# A nanobody against a putative pre-16S rRNA nuclease

The target is a putative pre-16S rRNA nuclease from unclassified Ignavibacteriota.

Target sequence, possibly a single domain: MSKYKYKRIVCFDYGLKRIGFAVSDELHITVRPHRLFDATSKSLFDDILEELKLQNAGLIVIGQPIRYDGQSSEVLEAIENFREKLSAITKIDVTLYDENFSSKEAMSMMLANGKKKKDRRKKGNLDMTAAAVILRNFINENE

Starting nanobody, numbered sequentially rather than by an antibody scheme: DVQLQASGGGSVQAGGSLRLSCVASQNLSDFEFIGWYRQVPGSQRERVALIYKDFKNYAGSVEGRFTISRDNAKNSIYLQMNNLKPEDSAVYYCRADTTRFYWGQGTQVTVSS

Modelled complex:
Amino acid sequence: MSKYKYKRIVCFDYGLKRIGFAVSDELHITVRPHRLFDATSKSLFDDILEELKLQNAGLIVIGQPIRYDGQSSEVLEAIENFREKLSAITKIDVTLYDENFSSKEAMSMMLANGKKKKDRRKKGNLDMTAAAVILRNFINENE
Amino acid sequence: DVQLQASGGGSVQAGGSLRLSCVASQNLSDFEFIGWYRQVPGSQRERVALIYKDFKNYAGSVEGRFTISRDNAKNSIYLQMNNLKPEDSAVYYCRADTTRFYWGQGTQVTVSS
Repeated sequence: MSKYKYKRIVCFDYGLKRIGFAVSDELHITVRPHRLFDATSKSLFDDILEELKLQNAGLIVIGQPIRYDGQSSEVLEAIENFREKLSAITKIDVTLYDENFSSKEAMSMMLANGKKKKDRRKKGNLDMTAAAVILRNFINENE
Repeated sequence: DVQLQASGGGSVQAGGSLRLSCVASQNLSDFEFIGWYRQVPGSQRERVALIYKDFKNYAGSVEGRFTISRDNAKNSIYLQMNNLKPEDSAVYYCRADTTRFYWGQGTQVTVSS
């Protein structure tokens, strides 16, 4: 029996400029892209807290990319900082999930959904879809 | 860019009190998160206390004994530590965040039984 039954699982795809956000249903069967957050906004954490309440979130998943070269250390530190801040200001469980290929999988998901070429070029759609792919993989691995 | 200068550590017997101070090089209103962390050798830094706007968070092990506060006029962040225990012995760090995060230098707290 799931500890988080009747509460949504949510996922952040963190980036230094943009954060993709996806949600599950309350029974953790479906996932969908939902929105973006501006990582540089001074209201970022206020906006996130409001959204977590609206979604009745019970578990927060944060995607953690695999490091491919020496420049990724800034993003990994920022992800750890993001995780720490969320865990400090919410009562919601927060977990990191190691993943790779999320951008390729997000593009494949957009193609499978019949999105037009111009829509696929918007970084916002790719980032939100990447968050949904991360969340789908997390749920599948923890069934 | 941002500098945080922590002070007020020292040695004290169990049951005693200490007050840590951290002076920031710019207005405290510029920071979204302000906090105190501690580290024992061989362990990761752990959150002790944090301020986000009007919200304060404390680690369970220090709740009721430690109080975080701020003084905007002095650009200072404080940690009042009462009823200290030997397990509170650590290096304490202040931290302040904008879109970036900044750590102060550590200050040693040693609590003897």

Every structure and every shift in binding described here is a computed prediction, unconfirmed by measurement.

## CDR2 and the target's hydrophobic patch

The starting nanobody is our first parent, and its CDR2 residue F55 rests against the target's I89. Does changing F to I at position 55 make binding tighter, looser or the same?

Result: Tighter, by prediction, and this mutant becomes the parent. I55 still meets I89, and the binder's Y52 now reaches the target's L49. The smaller side chain may let the loop settle more snugly onto these hydrophobic helix residues.

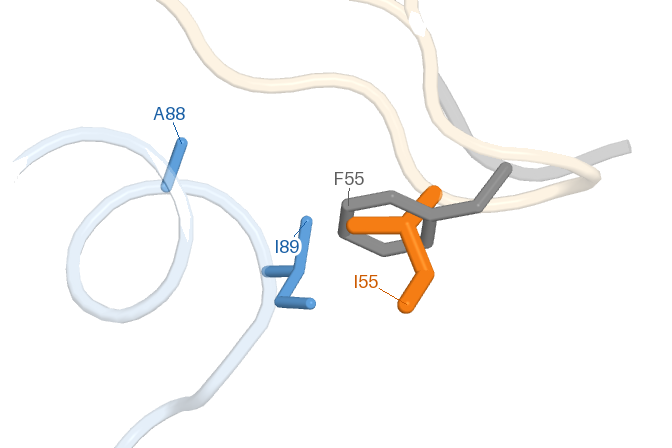
F to I at position 55 beside the target's A88 and I89, with the old side chain gray, the new one orange and target residues blue. The close-ups each come from a single predicted structure, whose polar contacts are dashed; some don't hold up in repeat predictions, and the text doesn't count them.

The binder's Y52 lies against the target's F45, L49 and I89, and hydrogen bonds to D46, including its backbone. Is there any benefit from Y to N at position 52?

Result: None. It is a large predicted liability. N52 keeps only I89, although the binder's E32 now touches the target's F45. Asparagine is probably too short and polar to cover the patch.

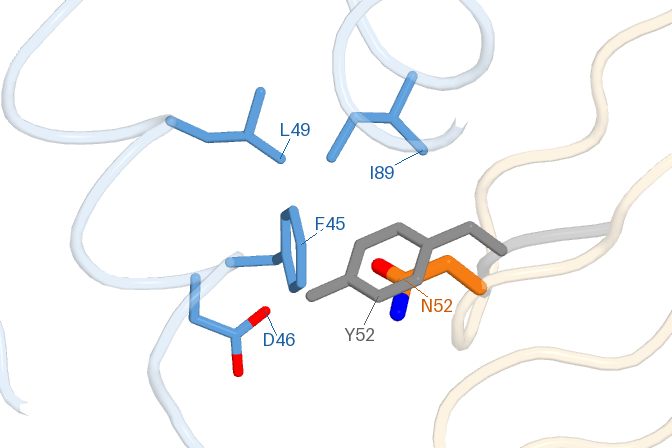
Y to N at position 52, with the target's F45, D46, L49 and I89.

The next mutant combines Y to M at position 52, I to V at position 55 and T to K at position 99. Y52 covers the hydrophobic patch, I55 touches the target's I89, and T99 in CDR3 has no lasting contact. What happens to target engagement?

Result: Probably much weaker engagement. The mutant cannot be placed reliably on the target. Losing the ring at 52 is a plausible cause, but the changes are not tested separately.

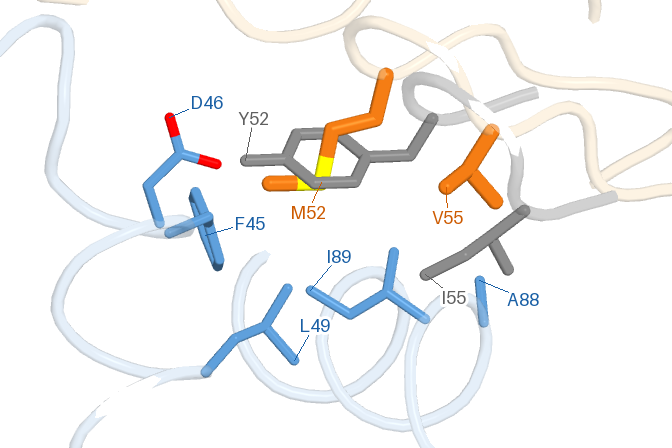
Y to M at position 52 and I to V at position 55, with the target's F45, D46, L49, A88 and I89.

## CDR1 and its neighbours

In CDR1, F33 sits against the target's F45, K85 and I89. In CDR3, R95 hydrogen bonds to the target's N81 and lies near the like-charged K85. Would F to Y at position 33 and R to Y at position 95, with Y to I at position 52 on the patch, tighten or loosen the grip?

Result: Loosen it greatly, the prediction says, leaving no dependable binding arrangement. Both rings that meet the target's F45 are altered, which may matter, but no single change can be blamed.

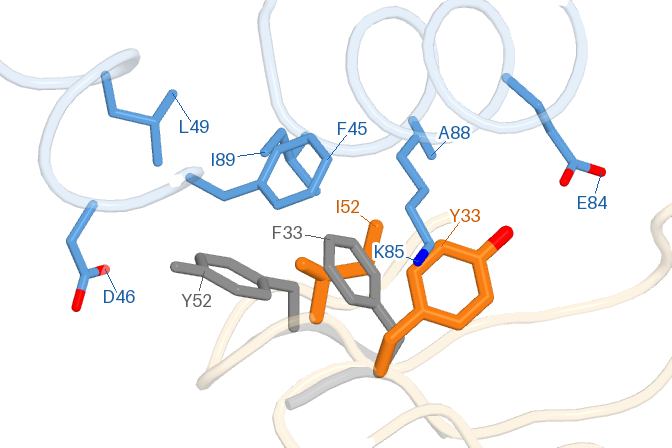
Y to I at position 52 and F to Y at position 33, overlaid on the parent's pose, with the target's F45, D46, L49, E84, K85, A88 and I89.

Now consider F33 alone, bridging the target's F45, K85 and I89. Is F to M at position 33 favourable or unfavourable for binding?

Result: Strongly unfavourable in the model, which finds no convincing complex. Methionine is hydrophobic too, so the site seems to need the broad, rigid shape of a ring.

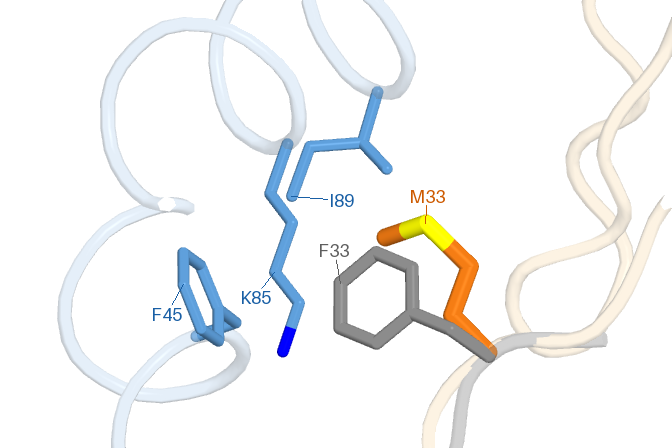
F to M at position 33, with the target's F45, K85 and I89.

Back at the binder's Y52, the ring meets hydrophobic target residues with the acidic D46 alongside. What is your verdict on Y to K at position 52: tighter, looser or the same?

Result: Predicted to be far looser, with no trustworthy placement. Lysine could in principle pair with D46, but it probably covers F45, L49 and I89 poorly and brings a charge among them.

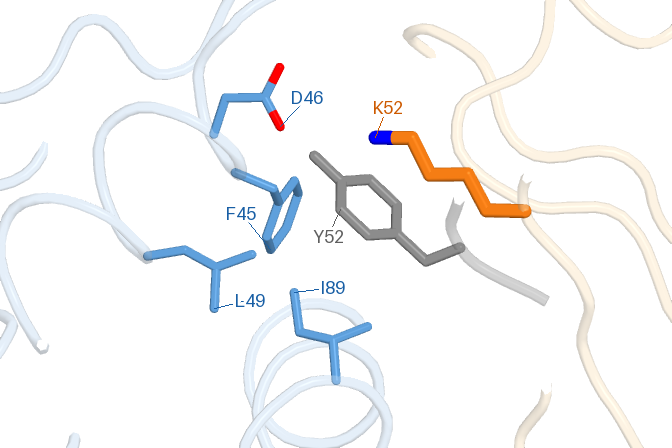
Y to K at position 52, overlaid on the parent's pose, with the target's F45, D46, L49 and I89.

The binder's E32 only grazes K42, in a target loop. Does binding gain anything from E to T at position 32?

Result: Yes, a predicted benefit, and this mutant is the new parent. T32 also only grazes K42, so the contacts do not explain the gain.

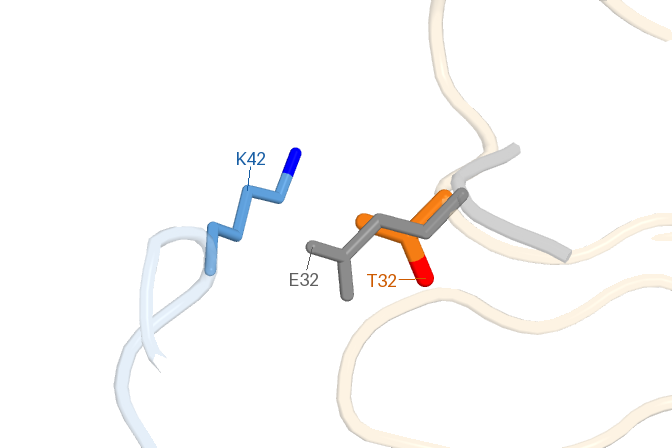
E to T at position 32, with the target's K42.

## CDR2 and CDR3 around the two helices

Y52 still covers the patch and hydrogen bonds to the target's D46. The binder's K53 forms a salt bridge with D46, and its F101 leans on the target's N81. How does engagement respond to Y to F at position 52, K to R at position 53 and F to I at position 101?

Result: Probably stronger engagement, and all three changes carry forward. F52 touches the target's F45, D46, L49 and I89 without hydrogen bonds, R53 keeps the salt bridge, and I101 just brushes N81. The credit cannot be divided, but the hydroxyl at 52 appears dispensable when the ring stays.

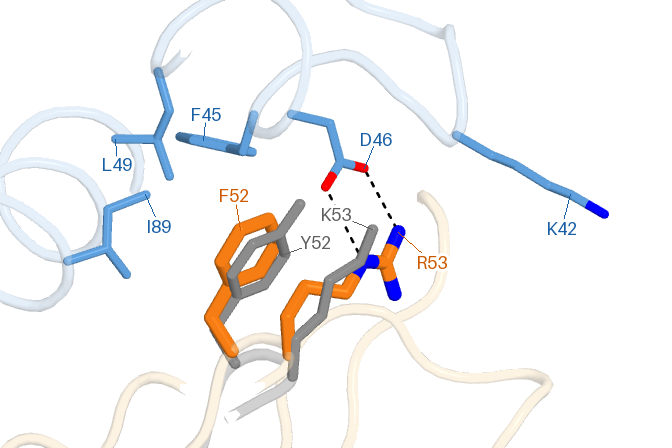
Y to F at position 52 and K to R at position 53, with the target's K42, F45, D46, L49 and I89.

The binder's T99 now skims the target's loop residue T40. Would T to V at position 99 tighten or loosen the grip?

Result: Neither, likely, so the parent stays. V99 sits more fully against T40, but this peripheral contact seems to add little.

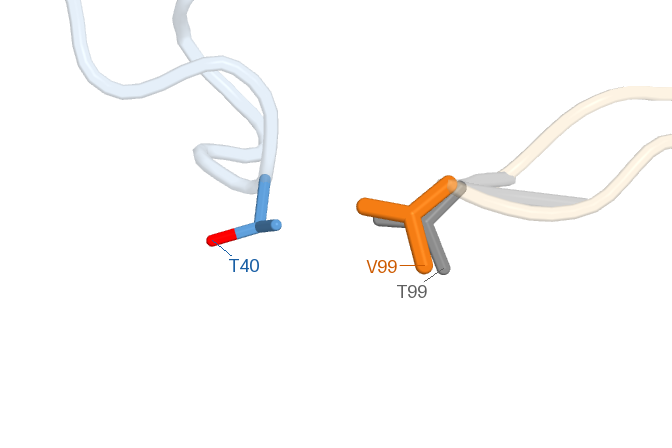
T to V at position 99, with the target's T40.

The following mutant carries L to F at position 50, F to I at position 52, I to T at position 55 and D to L at position 97. In the parent, L50 grazes the target's A88, F52 covers the patch, I55 meets I89, and D97 forms a salt bridge with K85. Is the set favourable or unfavourable?

Result: Predicted to be highly unfavourable, with no reliable docking. A ring and a salt bridge disappear together, and either loss, or the other changes, could be responsible.

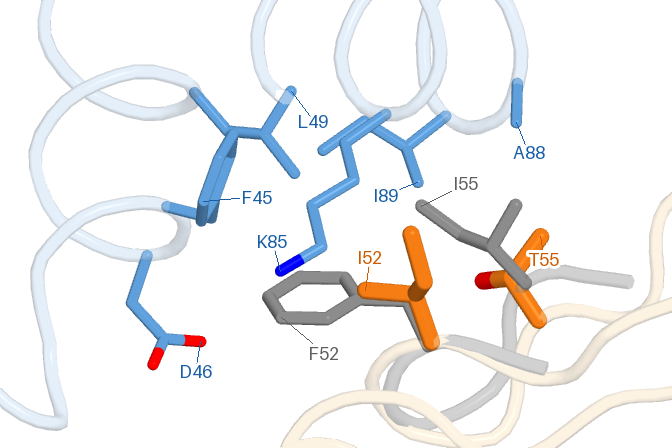
F to I at position 52 and I to T at position 55, overlaid on the parent's pose, with the target's F45, D46, L49, K85, A88 and I89.

R100 in the binder's CDR3 makes no persistent contact with the target. Does R to D at position 100 leave binding tighter, looser or the same?

Result: About the same, by prediction, and the parent is kept. D100 also stays clear of the target, though the binder's L50 settles against the target's A88. Charge probably matters little this far from the surface.

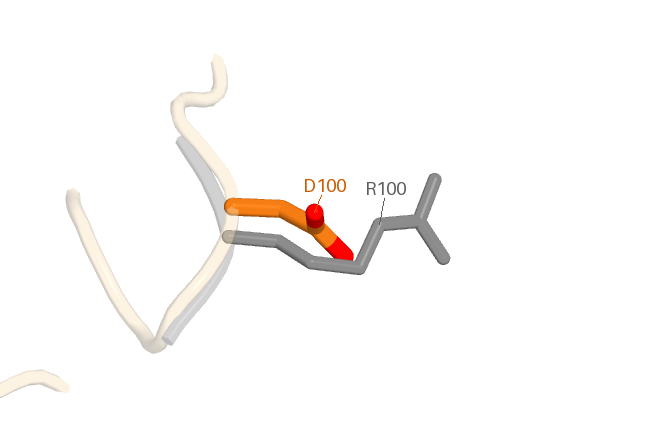
R to D at position 100, with no target residue near enough to draw.

Beyond F52 on the patch, the binder's N57 touches the target's A88 and hydrogen bonds to its backbone, while I101 brushes N81. Is there any benefit from F to L at position 52, N to W at position 57 and I to L at position 101?

Result: None. The computed penalty is large, and no credible complex emerges. Leucine may not replace the ring, and tryptophan may crowd the helix, but neither idea is tested alone.

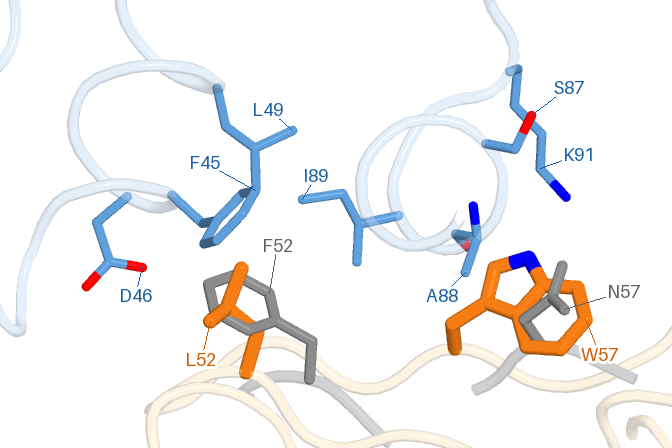
F to L at position 52 and N to W at position 57, with the target's F45, D46, L49, S87, A88, I89 and K91.

The binder's R95 now hydrogen bonds to the target's N81 and pairs with E84, while still lying near the positive K85. I55 meets the target's I89, N57 holds A88, and I101 brushes N81. What follows for engagement from I to A at position 55, N to V at position 57, R to E at position 95 and I to Q at position 101?

Result: Probably stronger engagement, and this mutant takes over as parent. E95 forms a salt bridge with K85, and Q101 hydrogen bonds to N81. V57 rests on A88 without the backbone bond, and A55 has no steady contact. Elsewhere, the binder's T32 bonds to the backbone of the target's K42, its framework R47 lies against E84, L50 meets K85, and F52 leaves D46. Turning repulsion at K85 into attraction is an appealing explanation, but no change is isolated.

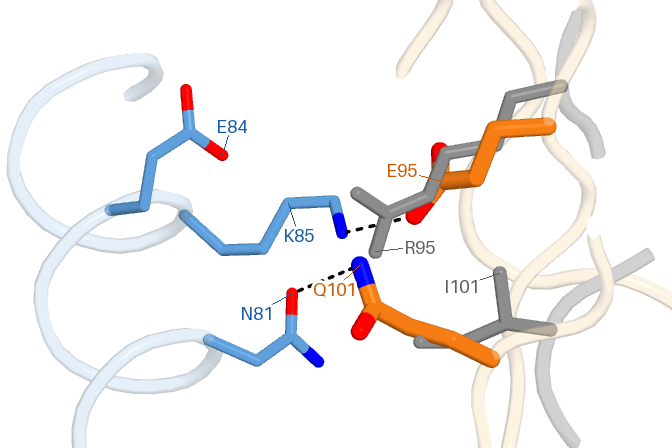
R to E at position 95 and I to Q at position 101, with the target's N81, E84 and K85.

## The residues facing K85 and D46

The binder's L50 now lies along the target's K85. Would L to I at position 50 tighten or loosen the grip?

Result: Neither, the model suggests, and leucine stays. I50 gives up K85 and only grazes the target's A88, so that particular contact seems to contribute little.

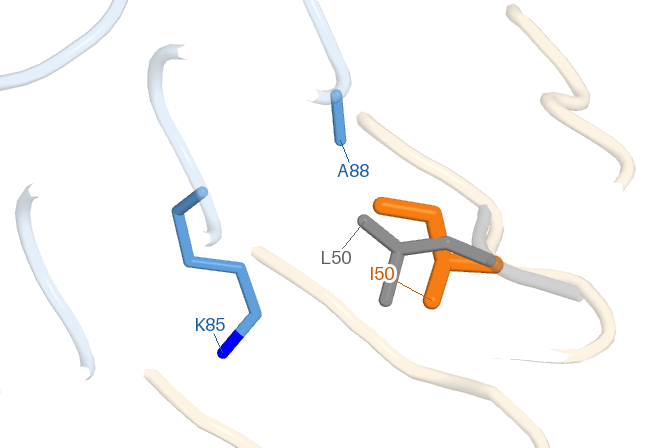
L to I at position 50, with the target's K85 and A88.

Next come L to S at position 50, F to I at position 52, V to Y at position 57 and D to W at position 97. L50 touches the target's K85, F52 the patch and V57 A88, while D97 pairs with K85 and hydrogen bonds to N81. Is this combination favourable or unfavourable?

Result: Very unfavourable in the prediction, which gives no dependable bound structure. Losing the ring, removing the acid and adding bulk are all possible causes.

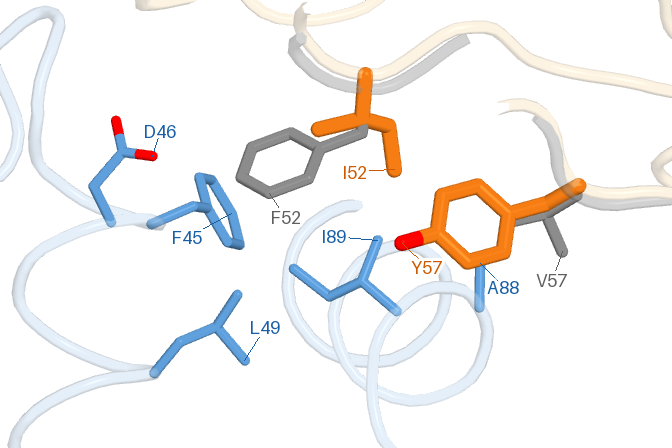
F to I at position 52 and V to Y at position 57, overlaid on the parent's pose, with the target's F45, D46, L49, A88 and I89.

The binder's R53 pairs with the target's D46 and now hydrogen bonds to the backbone of K42, while F52 and D97 hold the contacts just described. Is binding tighter, looser or the same with F to L at position 52, R to Y at position 53 and D to P at position 97?

Result: Expected to be much looser, with no reliable placement. The ring at 52 and the charged partners for D46 and K85 go together, and proline may also distort CDR3.

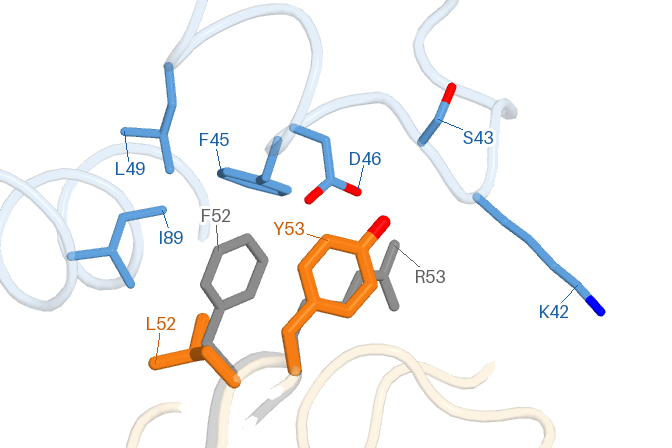
F to L at position 52 and R to Y at position 53, overlaid on the parent's pose, with the target's K42, S43, F45, D46, L49 and I89.

Another mutant alters those same contacts along with Q101, which hydrogen bonds to the target's N81. Does any benefit come from F to V at position 52, R to E at position 53, D to V at position 97 and Q to P at position 101?

Result: None. It is a severe predicted liability, and the binding mode is uncertain. Glutamate at 53 could repel the target's D46, though its effect cannot be separated from the other losses.

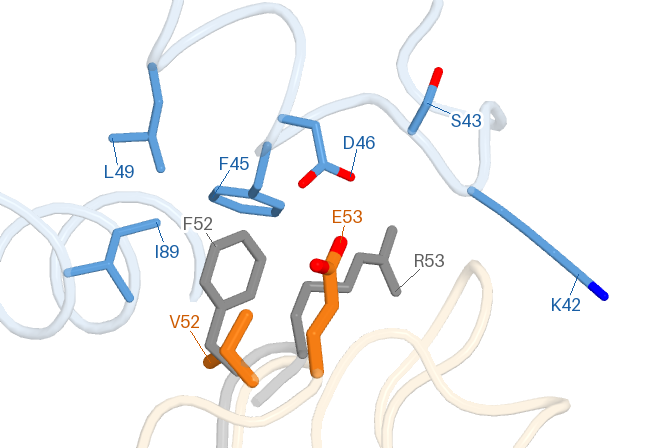
F to V at position 52 and R to E at position 53, overlaid on the parent's pose, with the target's K42, S43, F45, D46, L49 and I89.

Take R53 by itself, holding the target's D46 and the K42 backbone. What does R to F at position 53 do to engagement?

Result: Probably weaker engagement, so arginine stays. F53 rests against D46 but can form neither the salt bridge nor the hydrogen bond, which likely accounts for the decline.

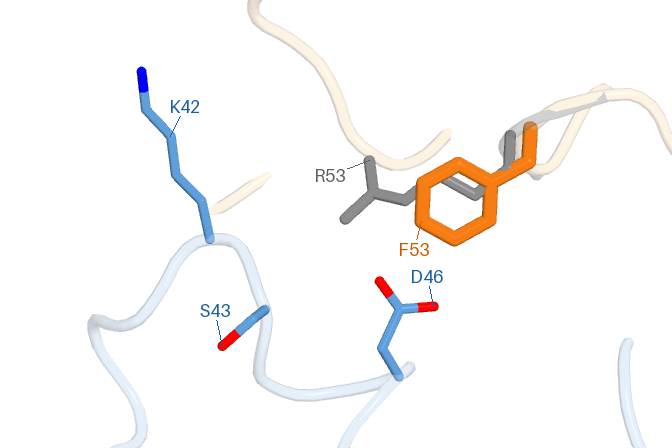
R to F at position 53, with the target's K42, S43 and D46.

## The whole interface

The best design is the mutant that introduces A55, V57, E95 and Q101, inheriting T32, F52 and R53. It is predicted to bind far better than the start, with a confidently modelled interface.

Final sequence: DVQLQASGGGSVQAGGSLRLSCVASQNLSDFTFIGWYRQVPGSQRERVALIFRDAKVYAGSVEGRFTISRDNAKNSIYLQMNNLKPEDSAVYYCEADTTRQYWGQGTQVTVSS

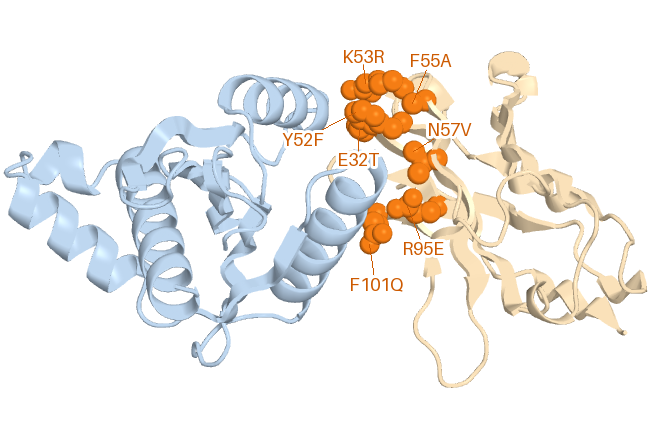
The final complex, with the target pale blue, the binder pale orange and side chains that differ from the start as orange spheres.

What does this target want from a binder? The predictions favor aromatic rings at binder positions 33 and 52, covering the target's F45, L49 and I89 and the flank of K85. They favor a positive side chain at 53 for the target's D46.

The best design meets the target's K85 with acids at 95 and 97, and N81 with hydrogen bonds from D97 and Q101. Its framework Y37 and R47 hold the target's E84, although neither is ever varied. Threonine is preferred to glutamate at 32, and compact side chains are tolerated at 55 and 57. The substitutions tried singly at 50, 99 and 100 make little predicted difference.

The predictions argue against giving up either ring or replacing the charge at 53 with a hydrophobic group. Removing the acid at 97 or adding bulk at 57 also deserves caution, though each is tried only in mutants that lose the ring at 52 as well.